# Nanobody recognition of ribosome-binding factor A from Bacillota

Target sequence: MNIERVNSELQKRITDILRNDINDPRMDSLGIITIMEVQASSDLDNCKVYISVYGGEAKGNDAIKILQSMSNYIRKLLFERMKIRKVPFLTFHLDNTLDYVSKISSLIDETNKNKK

Starting nanobody, numbered sequentially along the chain: DVQLVESGGGLVQPGGSLRLSCAYSGSISGIFAVDWYRQAPGKERELVAGIIYYEGGGADSTNYADSVKGRFTISRDSAKNTVYLQMNSLKPEDTAVYYCNADQFVGPYYSKYWGQGTQVTVSS

However plausible they look, all structures and binding effects here are predictions, not measurements.

## 1. Positions 105 and 108

This candidate mutates phenylalanine 105 to valine and proline 108 to histidine in CDR3. Phe105 touches the target's Arg75, Lys76 and Val87, while Pro108 meets its Lys86 and forms a backbone hydrogen bond with Val87. These mutations greatly weaken predicted binding, and the starting design remains the baseline. No reliable pose emerges; valine may be too short to span the same surface.

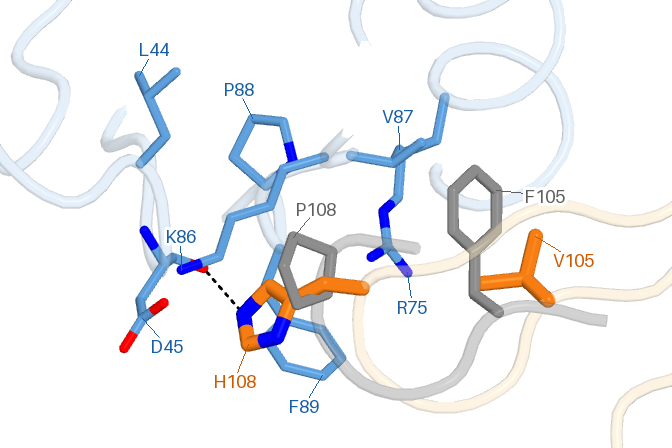
Phenylalanine 105 to valine and proline 108 to histidine near target Arg75 and Val87, with old side chains gray, new ones orange and target residues blue. These views use one predicted model apiece and draw its polar contacts as dashes; the text follows the consensus of the predictions, so the two can differ.

## 2. Positions 32, 109 and 110

The mutations are phenylalanine 32 to histidine in CDR1, with tyrosine 109 to tryptophan and tyrosine 110 to leucine in CDR3. On the target, Phe32 contacts Asn72 and Lys76, Tyr109 contacts Arg85 and Lys86, and Tyr110 contacts Lys76 and Phe79. Introducing them sharply lowers predicted affinity. The complex is uncertain, but losing both hydrophobic rings around target Lys76 could contribute.

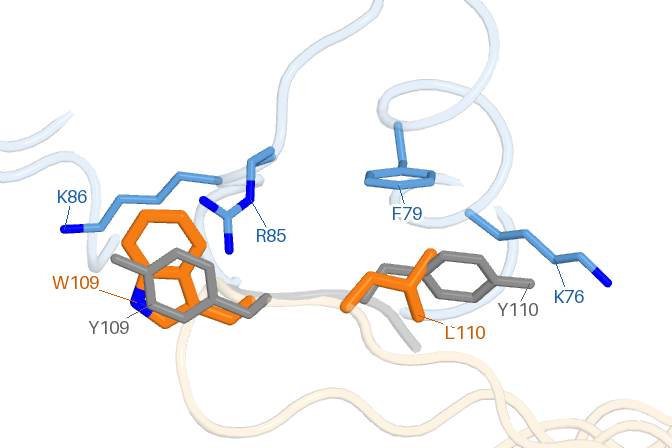
Tyrosine 109 to tryptophan and tyrosine 110 to leucine near target Lys76, Phe79, Arg85 and Lys86.

## 3. Positions 55, 103 and 110

Here glutamate 55 becomes aspartate, aspartate 103 becomes tyrosine, and tyrosine 110 becomes serine. Glu55, in CDR2, hydrogen-bonds to target Asn72; Asp103 forms a salt bridge with target Lys76, which Tyr110 also touches. The candidate's computed affinity is far below the baseline's. Its placement is unresolved, though removing both a countercharge and a ring plausibly leaves that lysine poorly matched.

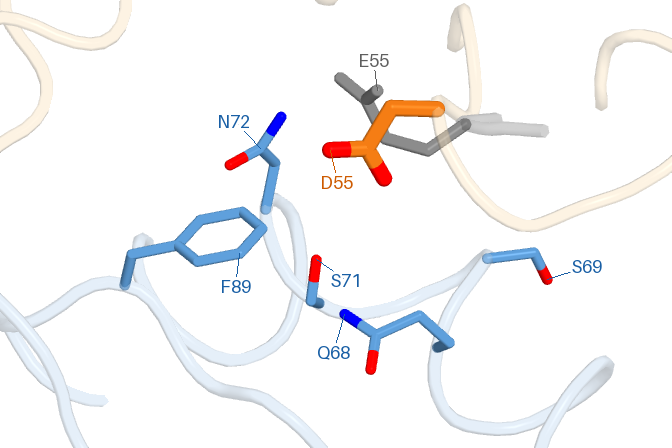
Glutamate 55 to aspartate, overlaid on the baseline pose, near target Ser69, Ser71 and Asn72.

## 4. Positions 32 and 110

Mutating phenylalanine 32 to tyrosine and tyrosine 110 to aspartate alters two rings that flank target Lys76. Swapped into the baseline, the pair severely impairs modelled binding. No dependable structure results. Aspartate complements lysine's charge, but probably cannot replace a ring's nonpolar contact with that residue and target Phe79.

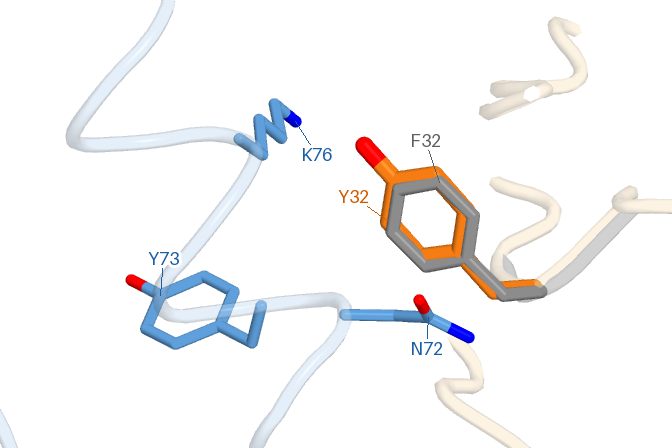
Phenylalanine 32 to tyrosine, overlaid on the baseline pose, near target Asn72, Tyr73 and Lys76.

## 5. Positions 55 and 110

Glutamate 55 to tyrosine replaces the partner of target Asn72, and tyrosine 110 to phenylalanine removes a hydroxyl from the ring beside target Lys76 and Phe79. Together they greatly weaken predicted binding. With no trustworthy pose, the costs of the missing carboxylate and hydroxyl cannot be separated.

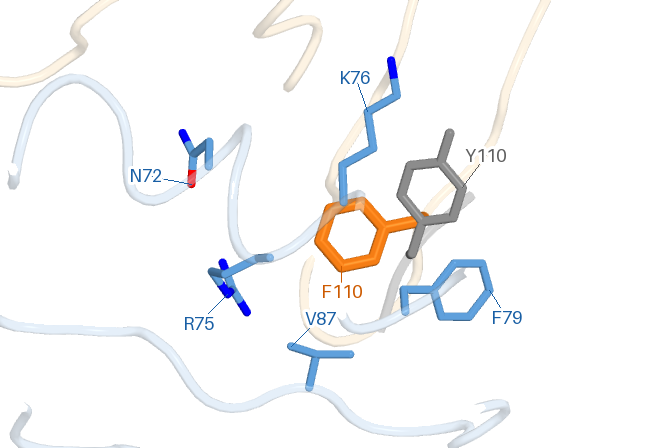
Tyrosine 110 to phenylalanine near target Arg75, Lys76 and Phe79.

## 6. Positions 52 and 108

This candidate mutates isoleucine 52 to tyrosine in CDR2 and proline 108 to isoleucine. Ile52 rests against target Tyr73, and Pro108 against target Lys86 and Val87. Introducing the pair raises predicted affinity, and the candidate becomes the baseline.

Tyr52 keeps the contact with target Tyr73 and adds a hydrogen bond to its backbone. Ile108 preserves the backbone bond with target Val87 and extends to the target's Asp45 and Phe89. Its branched side chain probably fills this site more fully than proline, although either mutation could account for the gain.

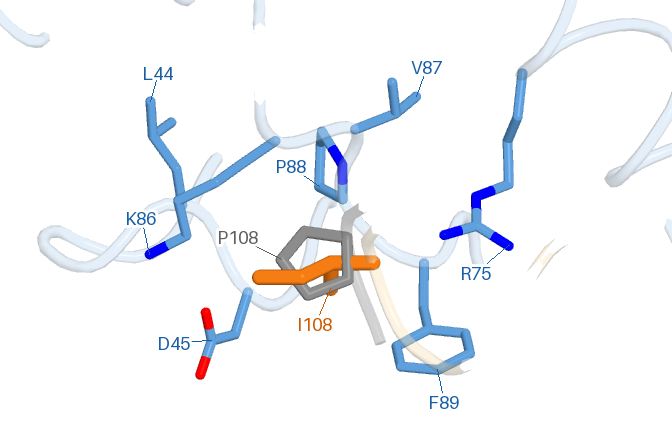
Proline 108 to isoleucine among target Asp45, Lys86, Val87 and Phe89.

## 7. Positions 52, 107 and 109

The mutations are tyrosine 52 to glutamine, glycine 107 to phenylalanine and tyrosine 109 to histidine. Tyr52 bonds to target Tyr73, Gly107 makes a backbone hydrogen bond with target Arg75, and Tyr109 touches target Lys86. Computed affinity is much lower than the baseline's.

Gln52 loses its hydrogen bond, His109 keeps its contact, and Phe107 retains its bond while reaching target Asp45. The pose shifts, however, and the binder's Glu55 loses its links to target Ser69 and Asn72. Bulk in place of glycine may displace the nanobody.

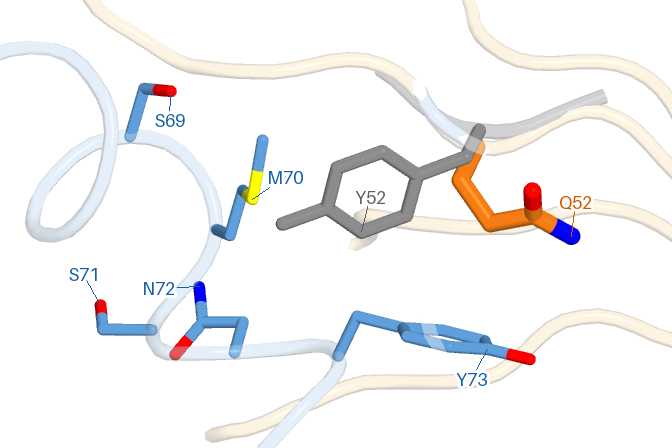
Tyrosine 52 to glutamine near target Ser69, Asn72 and Tyr73.

## 8. Positions 52 and 110

Tyrosine 52 to tryptophan and tyrosine 110 to phenylalanine change the rings facing target Tyr73 and the target's Lys76 and Phe79, respectively. In the baseline, they severely impair modelled binding. Both new rings keep their neighbors, but the hydrogen bond to target Tyr73 disappears, and binder Glu55 no longer rests on target Ser69. These modest losses do not readily explain so large a drop.

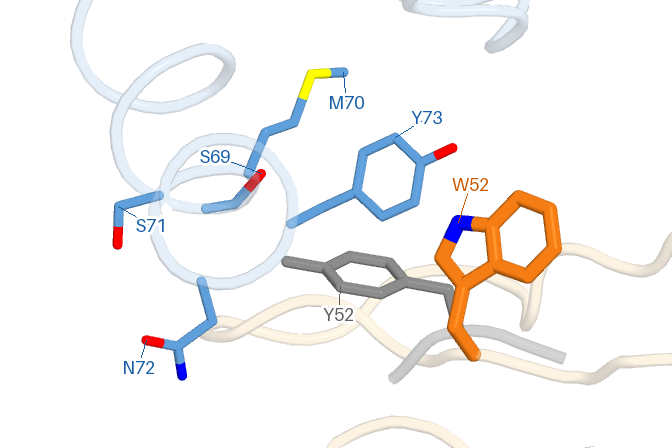
Tyrosine 52 to tryptophan near target Met70, Asn72 and Tyr73.

## 9. Positions 55 and 103

Glutamate 55 becomes arginine and aspartate 103 becomes serine. In this baseline, Glu55 hydrogen-bonds with the target's Ser69, Ser71 and Asn72, while Asp103 pairs with its Lys76. The mutations greatly weaken predicted binding. The pose is undetermined, but trading two acids for a base and a neutral residue probably suits this lysine- and arginine-rich surface poorly.

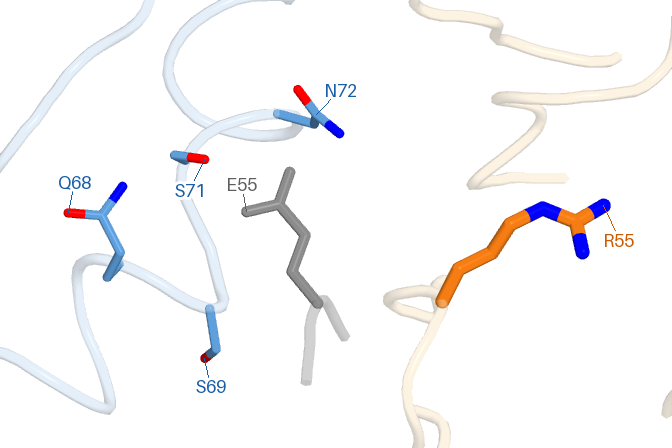
Glutamate 55 to arginine, overlaid on the baseline pose, near target Ser69, Ser71 and Asn72.

## 10. Positions 108 and 110

This candidate mutates isoleucine 108 to alanine and tyrosine 110 to glutamine. Ile108 lies among the target's Asp45, Lys86, Val87 and Phe89, and Tyr110 covers its Lys76 and Phe79. Introducing the pair sharply lowers predicted affinity. No convincing complex forms in the model, perhaps because CDR3 gives up nonpolar surface at both sites.

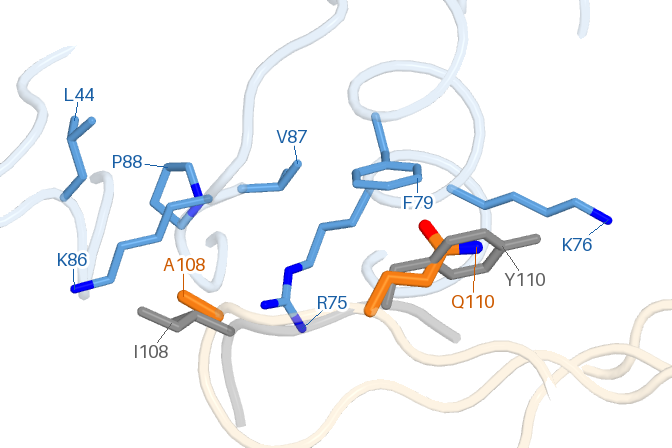
Isoleucine 108 to alanine and tyrosine 110 to glutamine near target Lys76, Phe79, Lys86 and Val87.

## 11. Positions 55, 105 and 108

The mutations are glutamate 55 to tyrosine, phenylalanine 105 to valine and isoleucine 108 to arginine. On the target, Glu55 engages Ser69, Ser71 and Asn72; Phe105 spans Asn72, Arg75, Lys76 and Val87; and Ile108 bonds with the Val87 backbone. Computed affinity falls far below the baseline's.

In a shifted pose, Tyr55 keeps only a backbone bond with target Ser69, Val105 touches only target Asn72, and Arg108 trades Ile108's contacts for a backbone hydrogen bond with target Arg75. The binder's Tyr54 and Gly107 also lose contacts. A long cation seems ill suited to the compact site beside target Lys86.

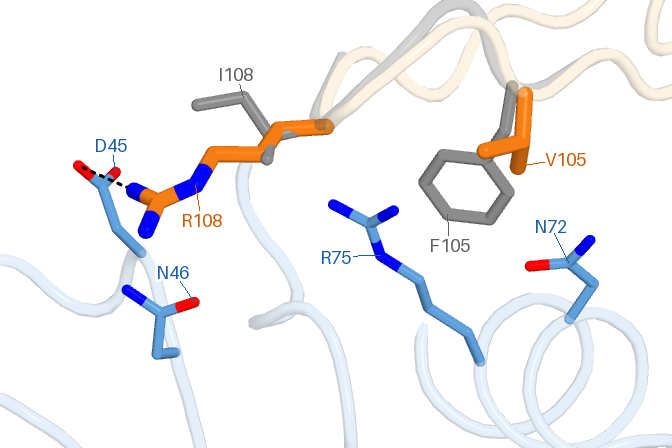
Isoleucine 108 to arginine and phenylalanine 105 to valine near target Asp45, Asn72 and Arg75, with the baseline binder overlaid on the candidate's pose.

## 12. Positions 52, 103 and 109

Tyrosine 52 to phenylalanine, aspartate 103 to glutamate and tyrosine 109 to glycine alter the partners of target Tyr73, Lys76 and Lys86, respectively. Swapped into the baseline, they severely impair modelled binding. The geometry is uncertain. Glutamate preserves the charge but changes its reach, and glycine removes a ring and may loosen CDR3.

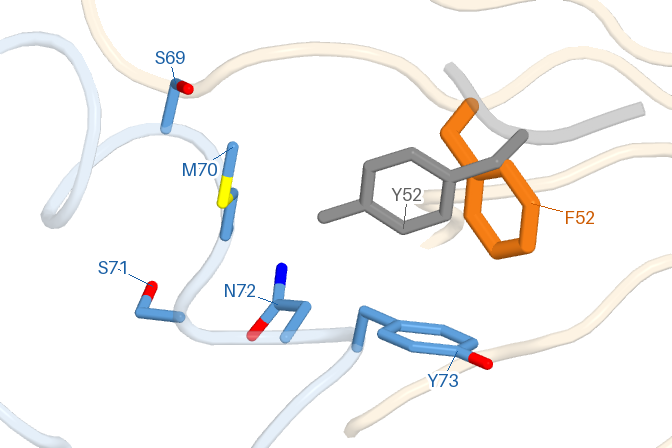
Tyrosine 52 to phenylalanine near target Met70, Asn72 and Tyr73.

## 13. Positions 32, 55 and 109

Here phenylalanine 32 becomes tyrosine, glutamate 55 becomes lysine, and tyrosine 109 becomes glutamine. The first two residues meet the target helix around Asn72, and the third meets target Lys86. The mutations greatly weaken predicted binding, leaving no reliable pose. Lysine cannot accept hydrogen bonds as glutamate does, which may be part of the cost.

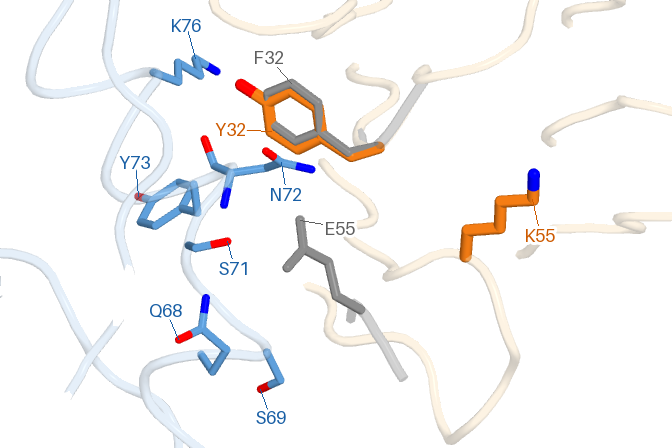
Phenylalanine 32 to tyrosine and glutamate 55 to lysine, overlaid on the baseline pose, near target Ser69, Asn72 and Lys76.

## 14. Positions 52, 105 and 110

This candidate mutates tyrosine 52 to alanine, phenylalanine 105 to valine and tyrosine 110 to isoleucine. Tyr52 faces target Tyr73, and the other rings share target Lys76. Introducing these mutations sharply lowers predicted affinity.

Ala52 still touches target Tyr73, without the hydrogen bond, while Val105 reaches only target Asn72 and Ile110 only target Arg75. Binder Ala33 now meets target Lys76, but binder Asp35 approaches the like-charged target Glu80, and Tyr54 of the binder leaves target Asp24 and Arg26. The smaller side chains apparently cannot cover the helix as the rings do.

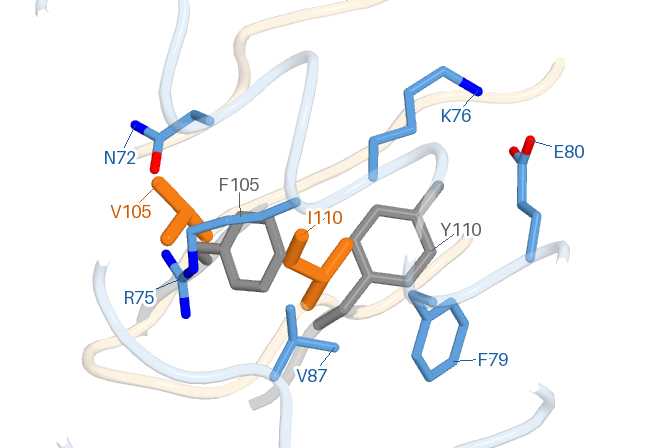
Phenylalanine 105 to valine and tyrosine 110 to isoleucine near target Asn72, Arg75, Lys76 and Phe79.

## 15. Positions 32, 105 and 107

The mutations are phenylalanine 32 to arginine, phenylalanine 105 to tyrosine and glycine 107 to arginine. Both phenylalanines touch target Asn72 and Lys76, and Gly107 bonds to target Arg75. Computed affinity is much lower than the baseline's. No clear pose is found; repulsion between the added arginines and this basic patch is a plausible cause.

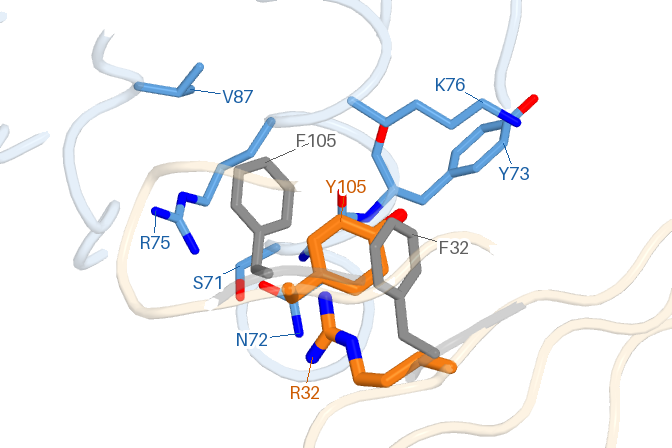
Phenylalanine 105 to tyrosine and phenylalanine 32 to arginine, overlaid on the baseline pose, near target Asn72, Arg75 and Lys76.

## 16. Positions 54 and 103

Tyrosine 54 and aspartate 103 both become glutamine. Tyr54, in CDR2, hydrogen-bonds to the target's Asp24 and touches its Arg26, Ser69 and Met70; Asp103 pairs with its Lys76. In the baseline, these changes severely impair modelled binding.

Gln54 touches and bonds to target Ser69 alone, and Gln103 offers target Lys76 a neutral hydrogen bond. Binder Lys112 no longer sits near that lysine, but the relief evidently does not offset the lost ring and salt bridge.

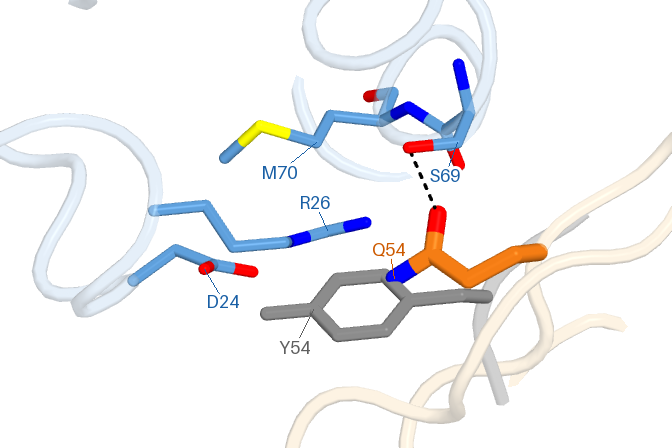
Tyrosine 54 to glutamine near target Asp24, Arg26, Ser69 and Met70.

## 17. Positions 52, 53 and 108

This candidate mutates tyrosine 52 back to isoleucine, tyrosine 53 to phenylalanine and isoleucine 108 to threonine. Tyr52 bonds to target Tyr73, Tyr53 has no persistent target contact, and Ile108 sits against target Val87 and its neighbors. The mutations strengthen predicted binding and are carried forward.

Thr108, branched like isoleucine, keeps the same contacts and backbone bond. Ile52 touches target Tyr73 without a hydrogen bond, so that bond appears dispensable, and Phe53 only grazes target Ser69. The binder's Ala59 and Ser61 gain hydrogen bonds with target Arg26 and Asp24, respectively, and its Phe32 reaches target Tyr73. Meanwhile, binder Tyr54 loses its bond to target Asp24 and its contact with target Met70, and binder Glu55 loses its backbone-to-backbone bond with target Ser69. A resettling of CDR2 may underlie the gain, but no mutation can be credited alone.

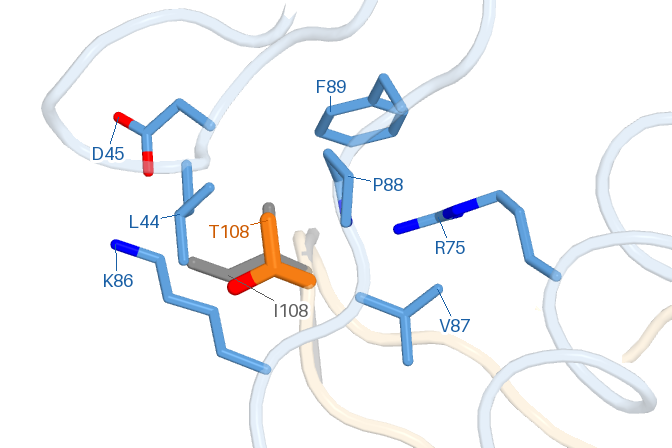
Isoleucine 108 to threonine among target Asp45, Lys86, Val87 and Phe89.

## What the target asks of a binder

The best design is candidate 17: DVQLVESGGGLVQPGGSLRLSCAYSGSISGIFAVDWYRQAPGKERELVAGIIFYEGGGADSTNYADSVKGRFTISRDSAKNTVYLQMNSLKPEDTAVYYCNADQFVGTYYSKYWGQGTQVTVSS

It differs from the start by tyrosine 53 to phenylalanine and proline 108 to threonine. Its interface is modelled with confidence, and its predicted binding is far better.

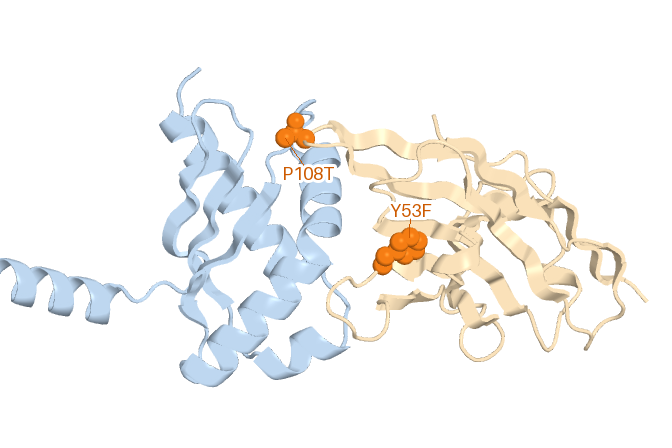
The final complex, with the target pale blue, the binder pale orange and side chains that differ from the start as orange spheres.

The predictions favor surrounding target Lys76 with the binder's Phe32, Phe105 and Tyr110 and pairing its charge with Asp103. Along the target's Arg85 to Val87 loop, they favor a compact, branched threonine or isoleucine at binder position 108, its backbone bonded to Val87, between Gly107 and Tyr109. In CDR2, they favor isoleucine or tyrosine at 52 against target Tyr73, Tyr54 against target Arg26 and Ser69, and glutamate at 55, with phenylalanine accommodated at 53.

They disfavor shrinking the interface rings, neutralizing the acids, enlarging Gly107 and adding positive charge near the basic helix. Because every candidate combines mutations, these preferences are inferences from combinations, not isolated effects.